Engineer: The binder covers a mostly helical surface of a carboxymuconolactone decarboxylase-like domain-containing protein from Pseudomonadota, where charged and nonpolar side chains lie together.

The target sequence is: MSDLVPLSDADWPGGIADMLPGFAGRLDIYRVMAHHPRLLRAWSDLRQHVVVDTTLGLERSEVVILRTGVRHGSDYEWGHHVSRARKLGMAEARIASIKGPLEEMTPEDATLAGAVDALLERSRLTPAQQAGVEALVGREGMFDLMATVGFYTVLAFIANSAGLTLDANIRAELEKTPAP

The starting minibinder, 71 residues long, is: LNLTGMNHDEQLAELIKQYRITVGSLKHTADYYNDPEVTDEAEKAELAAAMPQYAKDIKELAAMVEEKAGL

Predicted starting complex, target first:
Amino acid sequence: MSDLVPLSDADWPGGIADMLPGFAGRLDIYRVMAHHPRLLRAWSDLRQHVVVDTTLGLERSEVVILRTGVRHGSDYEWGHHVSRARKLGMAEARIASIKGPLEEMTPEDATLAGAVDALLERSRLTPAQQAGVEALVGREGMFDLMATVGFYTVLAFIANSAGLTLDANIRAELEKTPAP
Amino acid sequence: LNLTGMNHDEQLAELIKQYRITVGSLKHTADYYNDPEVTDEAEKAELAAAMPQYAKDIKELAAMVEEKAGL
């Protein structure tokens, strides 16, 4: 049994007391990262960009995140981001397609998911993939895709190593409406 | 906030610490209030409701720092 448990409010580190009322206290993954409070503080600036201020846009960001989570076998990331994709109004068939073959996705989603695959398998995009990604999301969006893959790869490492289960509200949603 | 048993320098350091924590709490609350992850209206209302008390505490802590530091 992993002892990397989500820290409670009572055990919250004093050095990041200011972070508890924000994002860091709302999800169990960040309550696990809080075991290293200096890391979580530094992480918050990157999170602001990757999650909130990304040039990918909300739906395209979810495609990248869902594919990254699937590739790492992170049920935590898959479940939370299925819930989020549903709230964005993404169709069930579209969400389901992200864990399958590229040719069954829309061309736009396949471009993004194929880039995720390339980064995780080979640590690089081909020139054709770079051109395709830039045509879709711009130069800044291509860097945001890379940053998002890296960001959620680290979160997958932590969630998987900790044996982290879904936050209670997400688990309840998925029990009612199972993830594809 | 309890300053009992602290000397002048310890009291000033504690006030500055509490000021920084409270400013940070307002910042992180406001940032999350504006976060696209927050779609539940009850959660947005909770975040919004917390901000006035942080603002009040910041004003009071700033005044206490000013007095303790002799400004």

How do they meet?

Analyst: The structures are models, and every verdict of stronger, weaker or unchanged binding is computed rather than measured. The binder's first helix lies along the target's Asp18 to Arg26, the following loop reaches the target's Arg47, Leu58 and Arg84, and the second helix offers two glutamates to Arg26.

Engineer: What happens with the binder replacements serine 25 to lysine and aspartate 35 to glutamate?

Analyst: Predicted affinity rises, making this variant the current lead. Lys25 rests against the target's Asp18 and Pro21, which serine only grazes. Glu35 keeps the salt bridge to the target's Arg47 and also reaches Val52. Elsewhere, binder His28 gains a hydrogen bond to Asp18, while binder Pro36 loosens its contacts and Glu37 loses its bridge to Arg47. Longer reach may help, but the credit is shared.

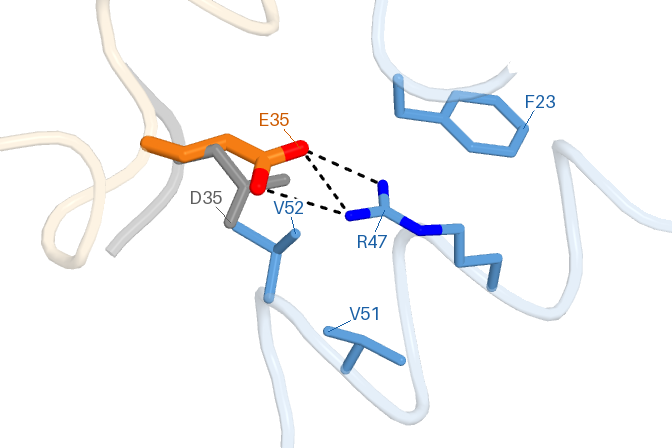
Aspartate 35 to glutamate, with the old side chain gray, the new one orange, and target residues Phe23, Arg47, Val51 and Val52 blue. Throughout, dashed lines are the polar contacts of just the one model drawn; a bond that most other predictions lack is treated as absent in the text.

Engineer: And glycine 24 to aspartate, with glutamate 43 to glutamine?

Analyst: That scores below the current lead. Where glycine hardly meets the target's Asp18, Asp24 brings a like charge close, and neutral Gln43 gives up the salt bridge to the target's Arg26. Either could outweigh binder Glu37 regaining its bridge to Arg47.

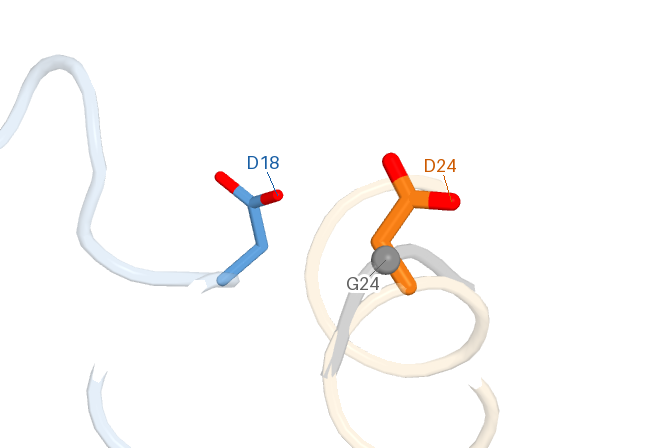
Glycine 24 to aspartate, beside the target's Asp18.

Engineer: How about proline 36 to asparagine and tyrosine 54 to methionine?

Analyst: Predicted affinity falls sharply, and the variant has no reliable placement on the target. The original residues only brush the target's Val52 and Pro21, respectively, so contacts explain little. Proline may help shape the loop.

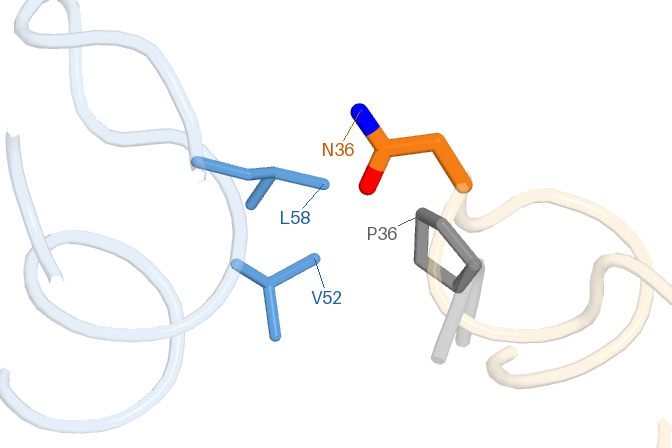
Proline 36 to asparagine, with the target's Val52 and Leu58.

Engineer: What about glutamate 37 to isoleucine and glutamate 46 to methionine?

Analyst: The pair is predicted to be strongly deleterious, leaving the binding position uncertain. It removes Glu37's salt bridge to the target's Arg84 and Glu46's to Arg26. Those losses may exceed any relief from separating binder Glu37's charge from the target's Glu62.

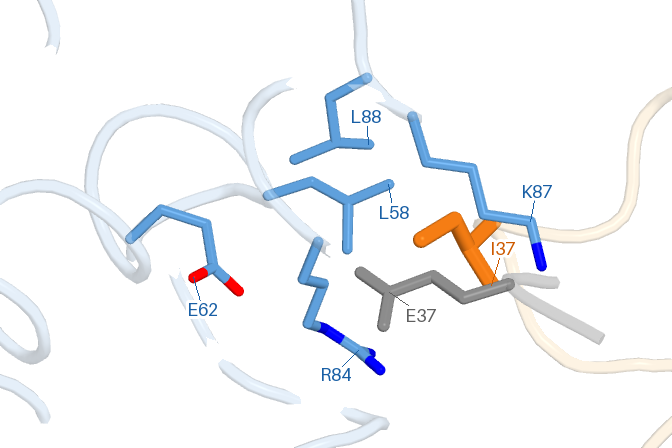
Glutamate 37 to isoleucine, near the target's Leu58, Glu62 and Arg84.

Engineer: Suppose we change glycine 24 to phenylalanine and tyrosine 54 to leucine.

Analyst: This scores far below the current lead, without a dependable docked structure. Both original residues make only glancing contact, with the target's Asp18 and Pro21 respectively. A bulky ring may not fit at 24, or position 54 may need its aromatic ring.

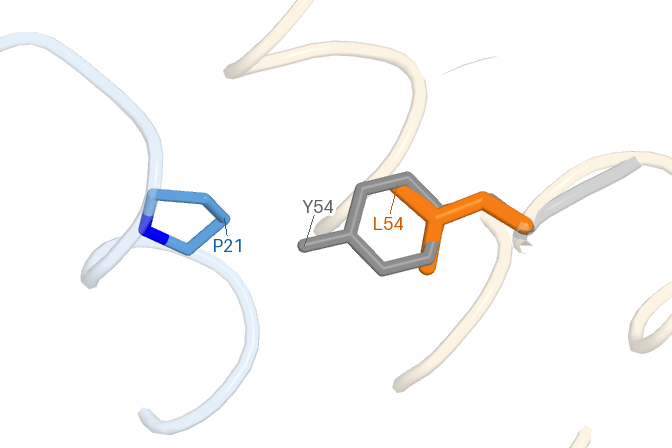
Tyrosine 54 to leucine, overlaid on the earlier design's pose near the target's Pro21.

Engineer: What of glycine 24 to aspartate, histidine 28 to tyrosine, glutamate 46 to tyrosine and leucine 47 to phenylalanine?

Analyst: Predicted affinity drops steeply, and no clear arrangement emerges. The variant replaces the histidine bonded to the target's Asp18, removes a bridge to Arg26 and again puts an acid near Asp18. It also enlarges binder Leu47, which skims the target's Pro21 and Arg26. No single cause can be picked out.

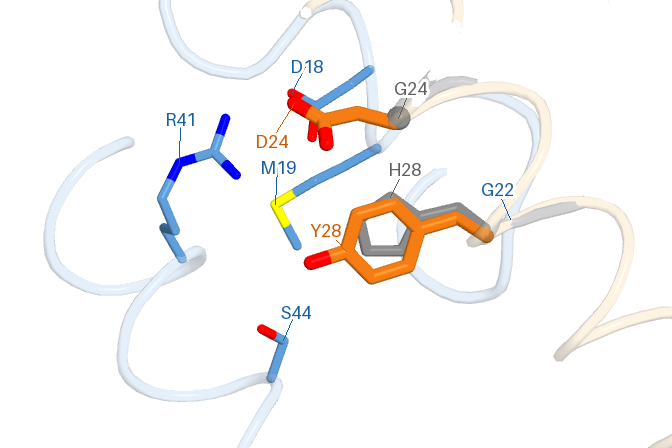
Histidine 28 to tyrosine and glycine 24 to aspartate, overlaid on the earlier pose near the target's Asp18 and Met19.

Engineer: And lysine 25 to leucine, with glutamate 35 to alanine?

Analyst: The prediction is strongly deleterious, with the complex unresolved. Alanine cannot reproduce Glu35's salt bridge to the target's Arg47, and leucine removes a positive charge beside the target's Asp18. Both charges plausibly matter.

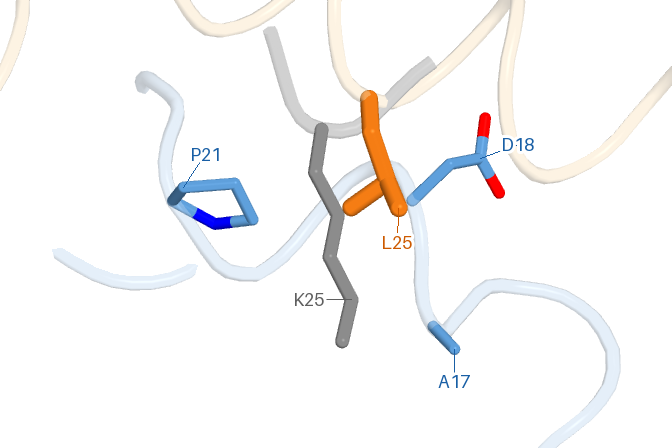
Lysine 25 to leucine, with the target's Ala17, Asp18 and Pro21.

Engineer: How do glutamate 35 to threonine, glutamate 37 to tyrosine, glutamate 46 to arginine and leucine 47 to isoleucine fare?

Analyst: They score far below the current lead and yield no trustworthy placement. The acids pairing with the target's Arg47, Arg84 and Arg26 all disappear, and binder Arg46 could repel Arg26. That probably matters more than reshaping the lightly engaged binder Leu47.

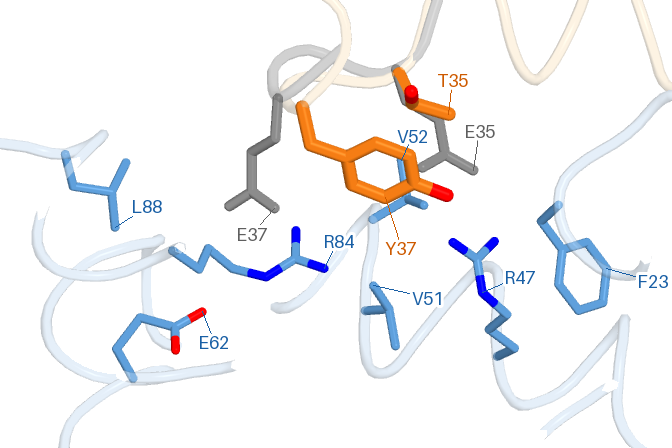
Glutamate 37 to tyrosine and glutamate 35 to threonine, overlaid on the earlier pose near the target's Arg47, Val52 and Arg84.

Engineer: What about threonine 29 to valine and tyrosine 54 to lysine?

Analyst: Predicted affinity falls a long way, and the docking becomes uncertain. Both original residues just graze the target's Pro21, so the contacts leave this unexplained. Lysine's charge may be unwelcome beside that nonpolar ring.

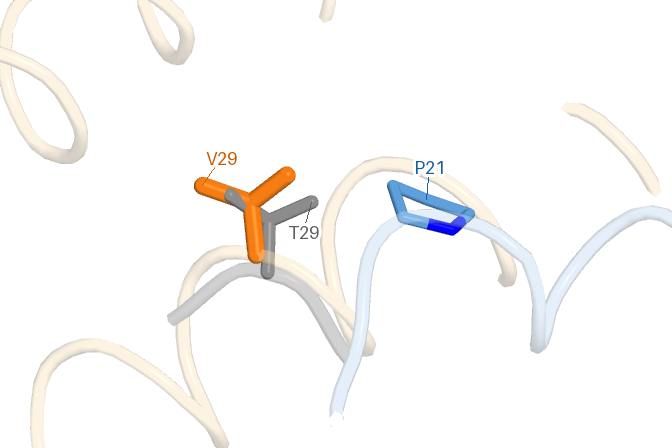
Threonine 29 to valine, overlaid on the earlier pose beside the target's Pro21.

Engineer: And glutamate 37 to methionine, with tyrosine 54 to phenylalanine?

Analyst: This is predicted to be beneficial and becomes the current lead. Met37 gives up the bridge to the target's Arg84 but escapes the like charge of Glu62, keeps contact with Leu58 and Arg84, and adds Lys87 and Leu88. Phe54, lacking tyrosine's hydroxyl, settles against the target's Pro21. Better nonpolar packing at either site could be responsible.

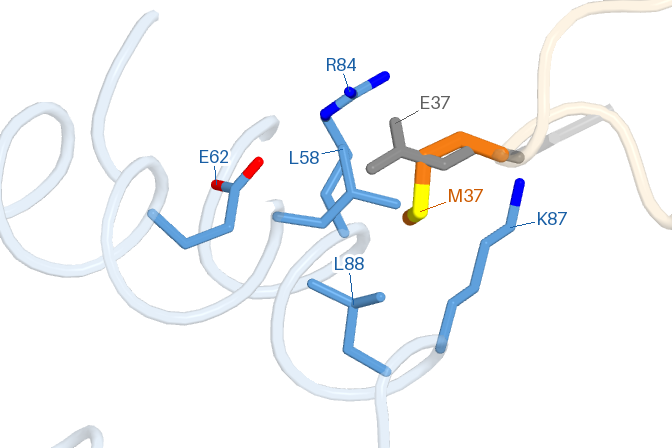
Glutamate 37 to methionine, among the target's Leu58, Glu62, Arg84, Lys87 and Leu88.

Engineer: What happens with threonine 29 to alanine and alanine 63 to lysine?

Analyst: The variant scores far below the current lead and cannot be placed reliably. Thr29 only brushes the target's Pro21 and Gly22, and Ala63 has no lasting target contact, so the interface offers no clear explanation.

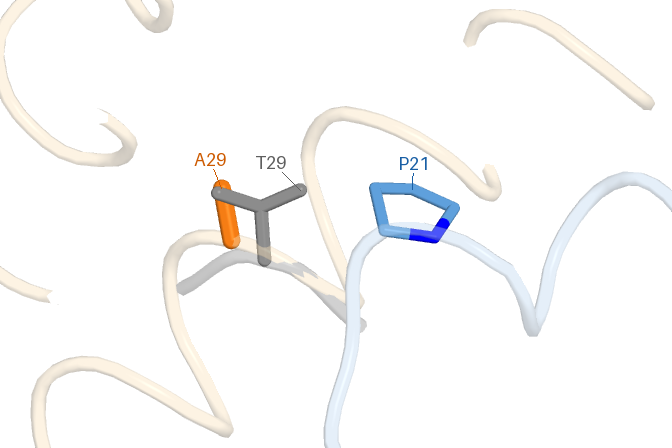
Threonine 29 to alanine, overlaid on the earlier pose near the target's Pro21.

Engineer: How about tyrosine 32 to phenylalanine and glutamate 35 to arginine?

Analyst: Predicted affinity plunges, with no settled binding position. Tyr32 lies against the target's Gly22, Phe23 and Arg26, and phenylalanine retains its ring. The likelier problem is Arg35, which puts a positive charge where glutamate pairs with the target's Arg47.

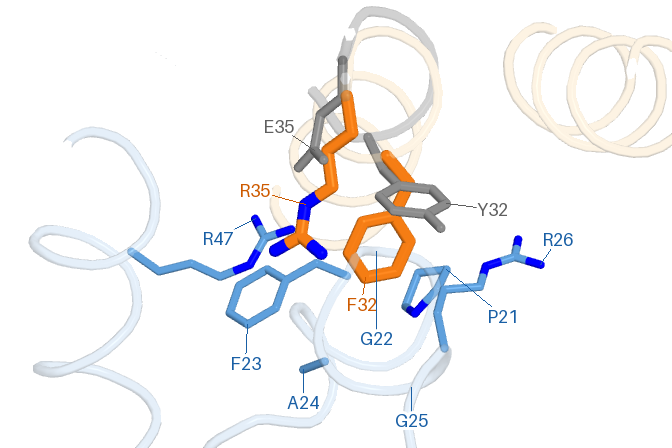
Tyrosine 32 to phenylalanine and glutamate 35 to arginine, overlaid on the earlier pose near the target's Phe23, Arg26 and Arg47.

Engineer: And glutamate 35 to phenylalanine, with methionine 37 to serine?

Analyst: These are predicted to be highly deleterious, and the modelled complex is unreliable. Phenylalanine cannot form the bridge to the target's Arg47, and serine is probably too short to span Leu58, Arg84, Lys87 and Leu88 as methionine does.

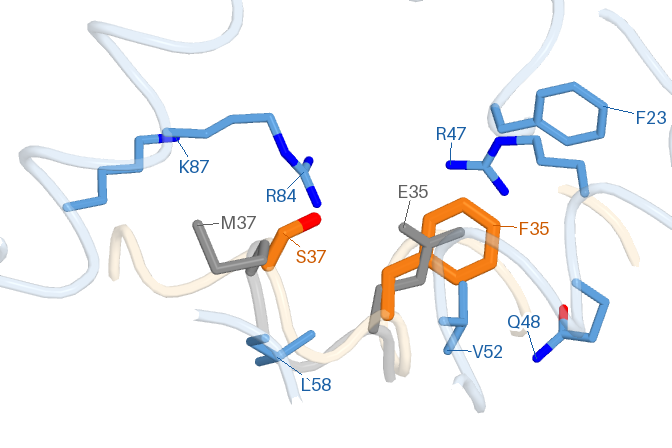
Methionine 37 to serine and glutamate 35 to phenylalanine, overlaid on the earlier pose near the target's Arg47, Leu58 and Arg84.

Engineer: What of histidine 28 to asparagine, threonine 29 to alanine, aspartate 57 to glutamate and glutamate 66 to serine?

Analyst: The variant scores above the current lead and takes its place. Histidine makes a hydrogen bond to the target's Asp18 and leans on Met19. Asn28 loses that packing but bonds to both the side chain and backbone of Asp18. Ala29 sits more closely against the target's Pro21, while positions 57 and 66 stay out of steady contact. Since alanine 29 is tolerated here, its earlier setback may stem from Lys63.

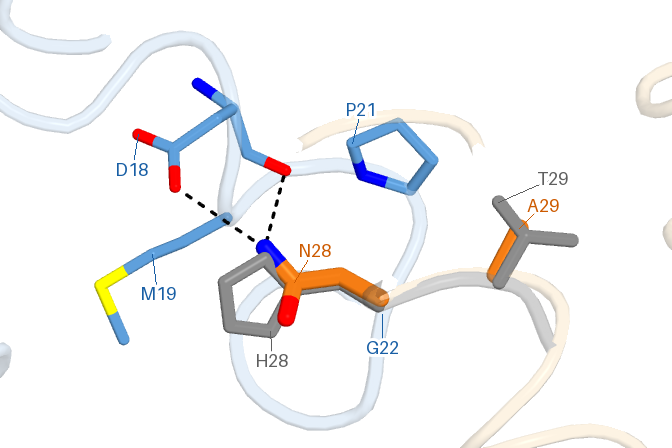
Histidine 28 to asparagine and threonine 29 to alanine, with the target's Asp18, Met19, Pro21 and Gly22.

Engineer: And threonine 4 to glutamate, glutamate 35 to aspartate, methionine 37 to phenylalanine and proline 52 to glutamate?

Analyst: Predicted affinity falls greatly. Asp35 still bridges to the target's Arg47 but loses Val52, and Phe37 retains the target's Leu58, Arg84 and Leu88 but loses Lys87. Binder Pro36 gains contact with Leu58, and positions 4 and 52 remain off the interface. These modest shifts do not fully explain so large a drop.

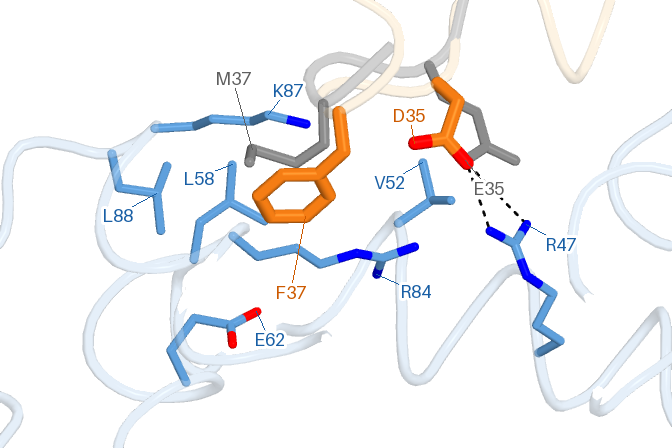
Methionine 37 to phenylalanine and glutamate 35 to aspartate, near the target's Arg47, Val52, Leu58 and Lys87.

Engineer: What about lysine 25 to asparagine and asparagine 28 to threonine?

Analyst: That scores far below the current lead, with no convincing bound structure. Both replacements shorten side chains that engage the target's Asp18, probably sacrificing Lys25's packing and Asn28's paired hydrogen bonds.

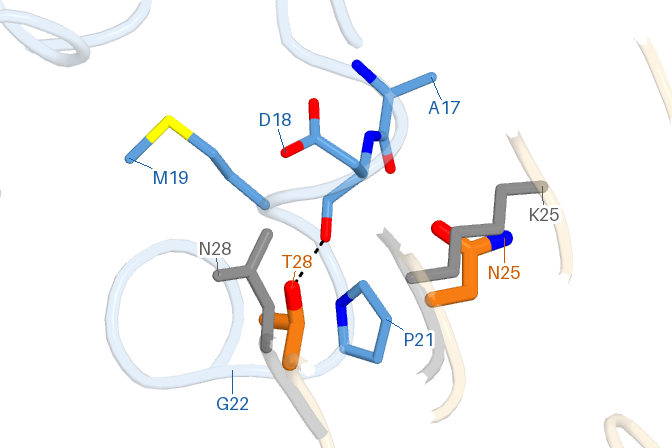
Asparagine 28 to threonine and lysine 25 to asparagine, near the target's Asp18 and Pro21.

Engineer: Which design is best overall?

Analyst: The one carrying Lys25, Asn28, Ala29, Glu35, Met37, Phe54, Glu57 and Ser66. It scores far above the start, with a confidently predicted interface.

Its sequence is: LNLTGMNHDEQLAELIKQYRITVGKLKNAADYYNEPMVTDEAEKAELAAAMPQFAKEIKELAAMVSEKAGL

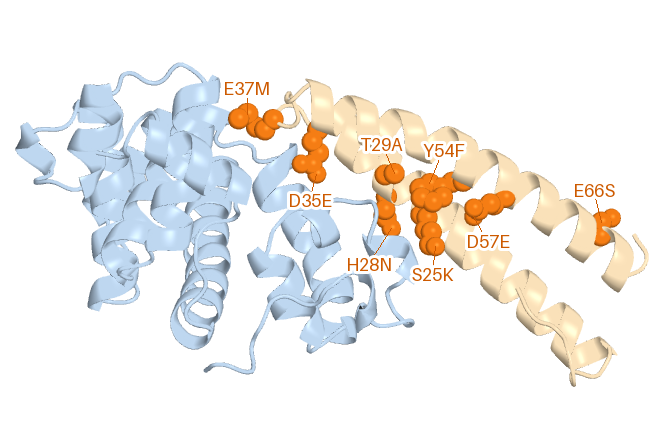
The final complex, with the target pale blue, the binder pale orange and side chains differing from the start as orange spheres.

Engineer: So what does this target want from a binder?

Analyst: The predictions favor acids facing its arginines: binder Glu35 for Arg47, and Glu43 and Glu46 for Arg26. Around the target's Asp18, they favor long, positive Lys25 and hydrogen-bonding Asn28. Small Ala29 and aromatic Phe54 suit the target's Pro21, and flexible, nonpolar Met37 suits the patch around Leu58 and Leu88. Binder Tyr32 covers the target's Gly22, Phe23 and Arg26, with binder Ile21 against Ala17 and Leu47 against Arg26.

They disfavor losing the acids at 35, 43 or 46, adding charge or bulk at 24, and removing the ring at 54. Because every variant combines replacements, each of these preferences remains an inference.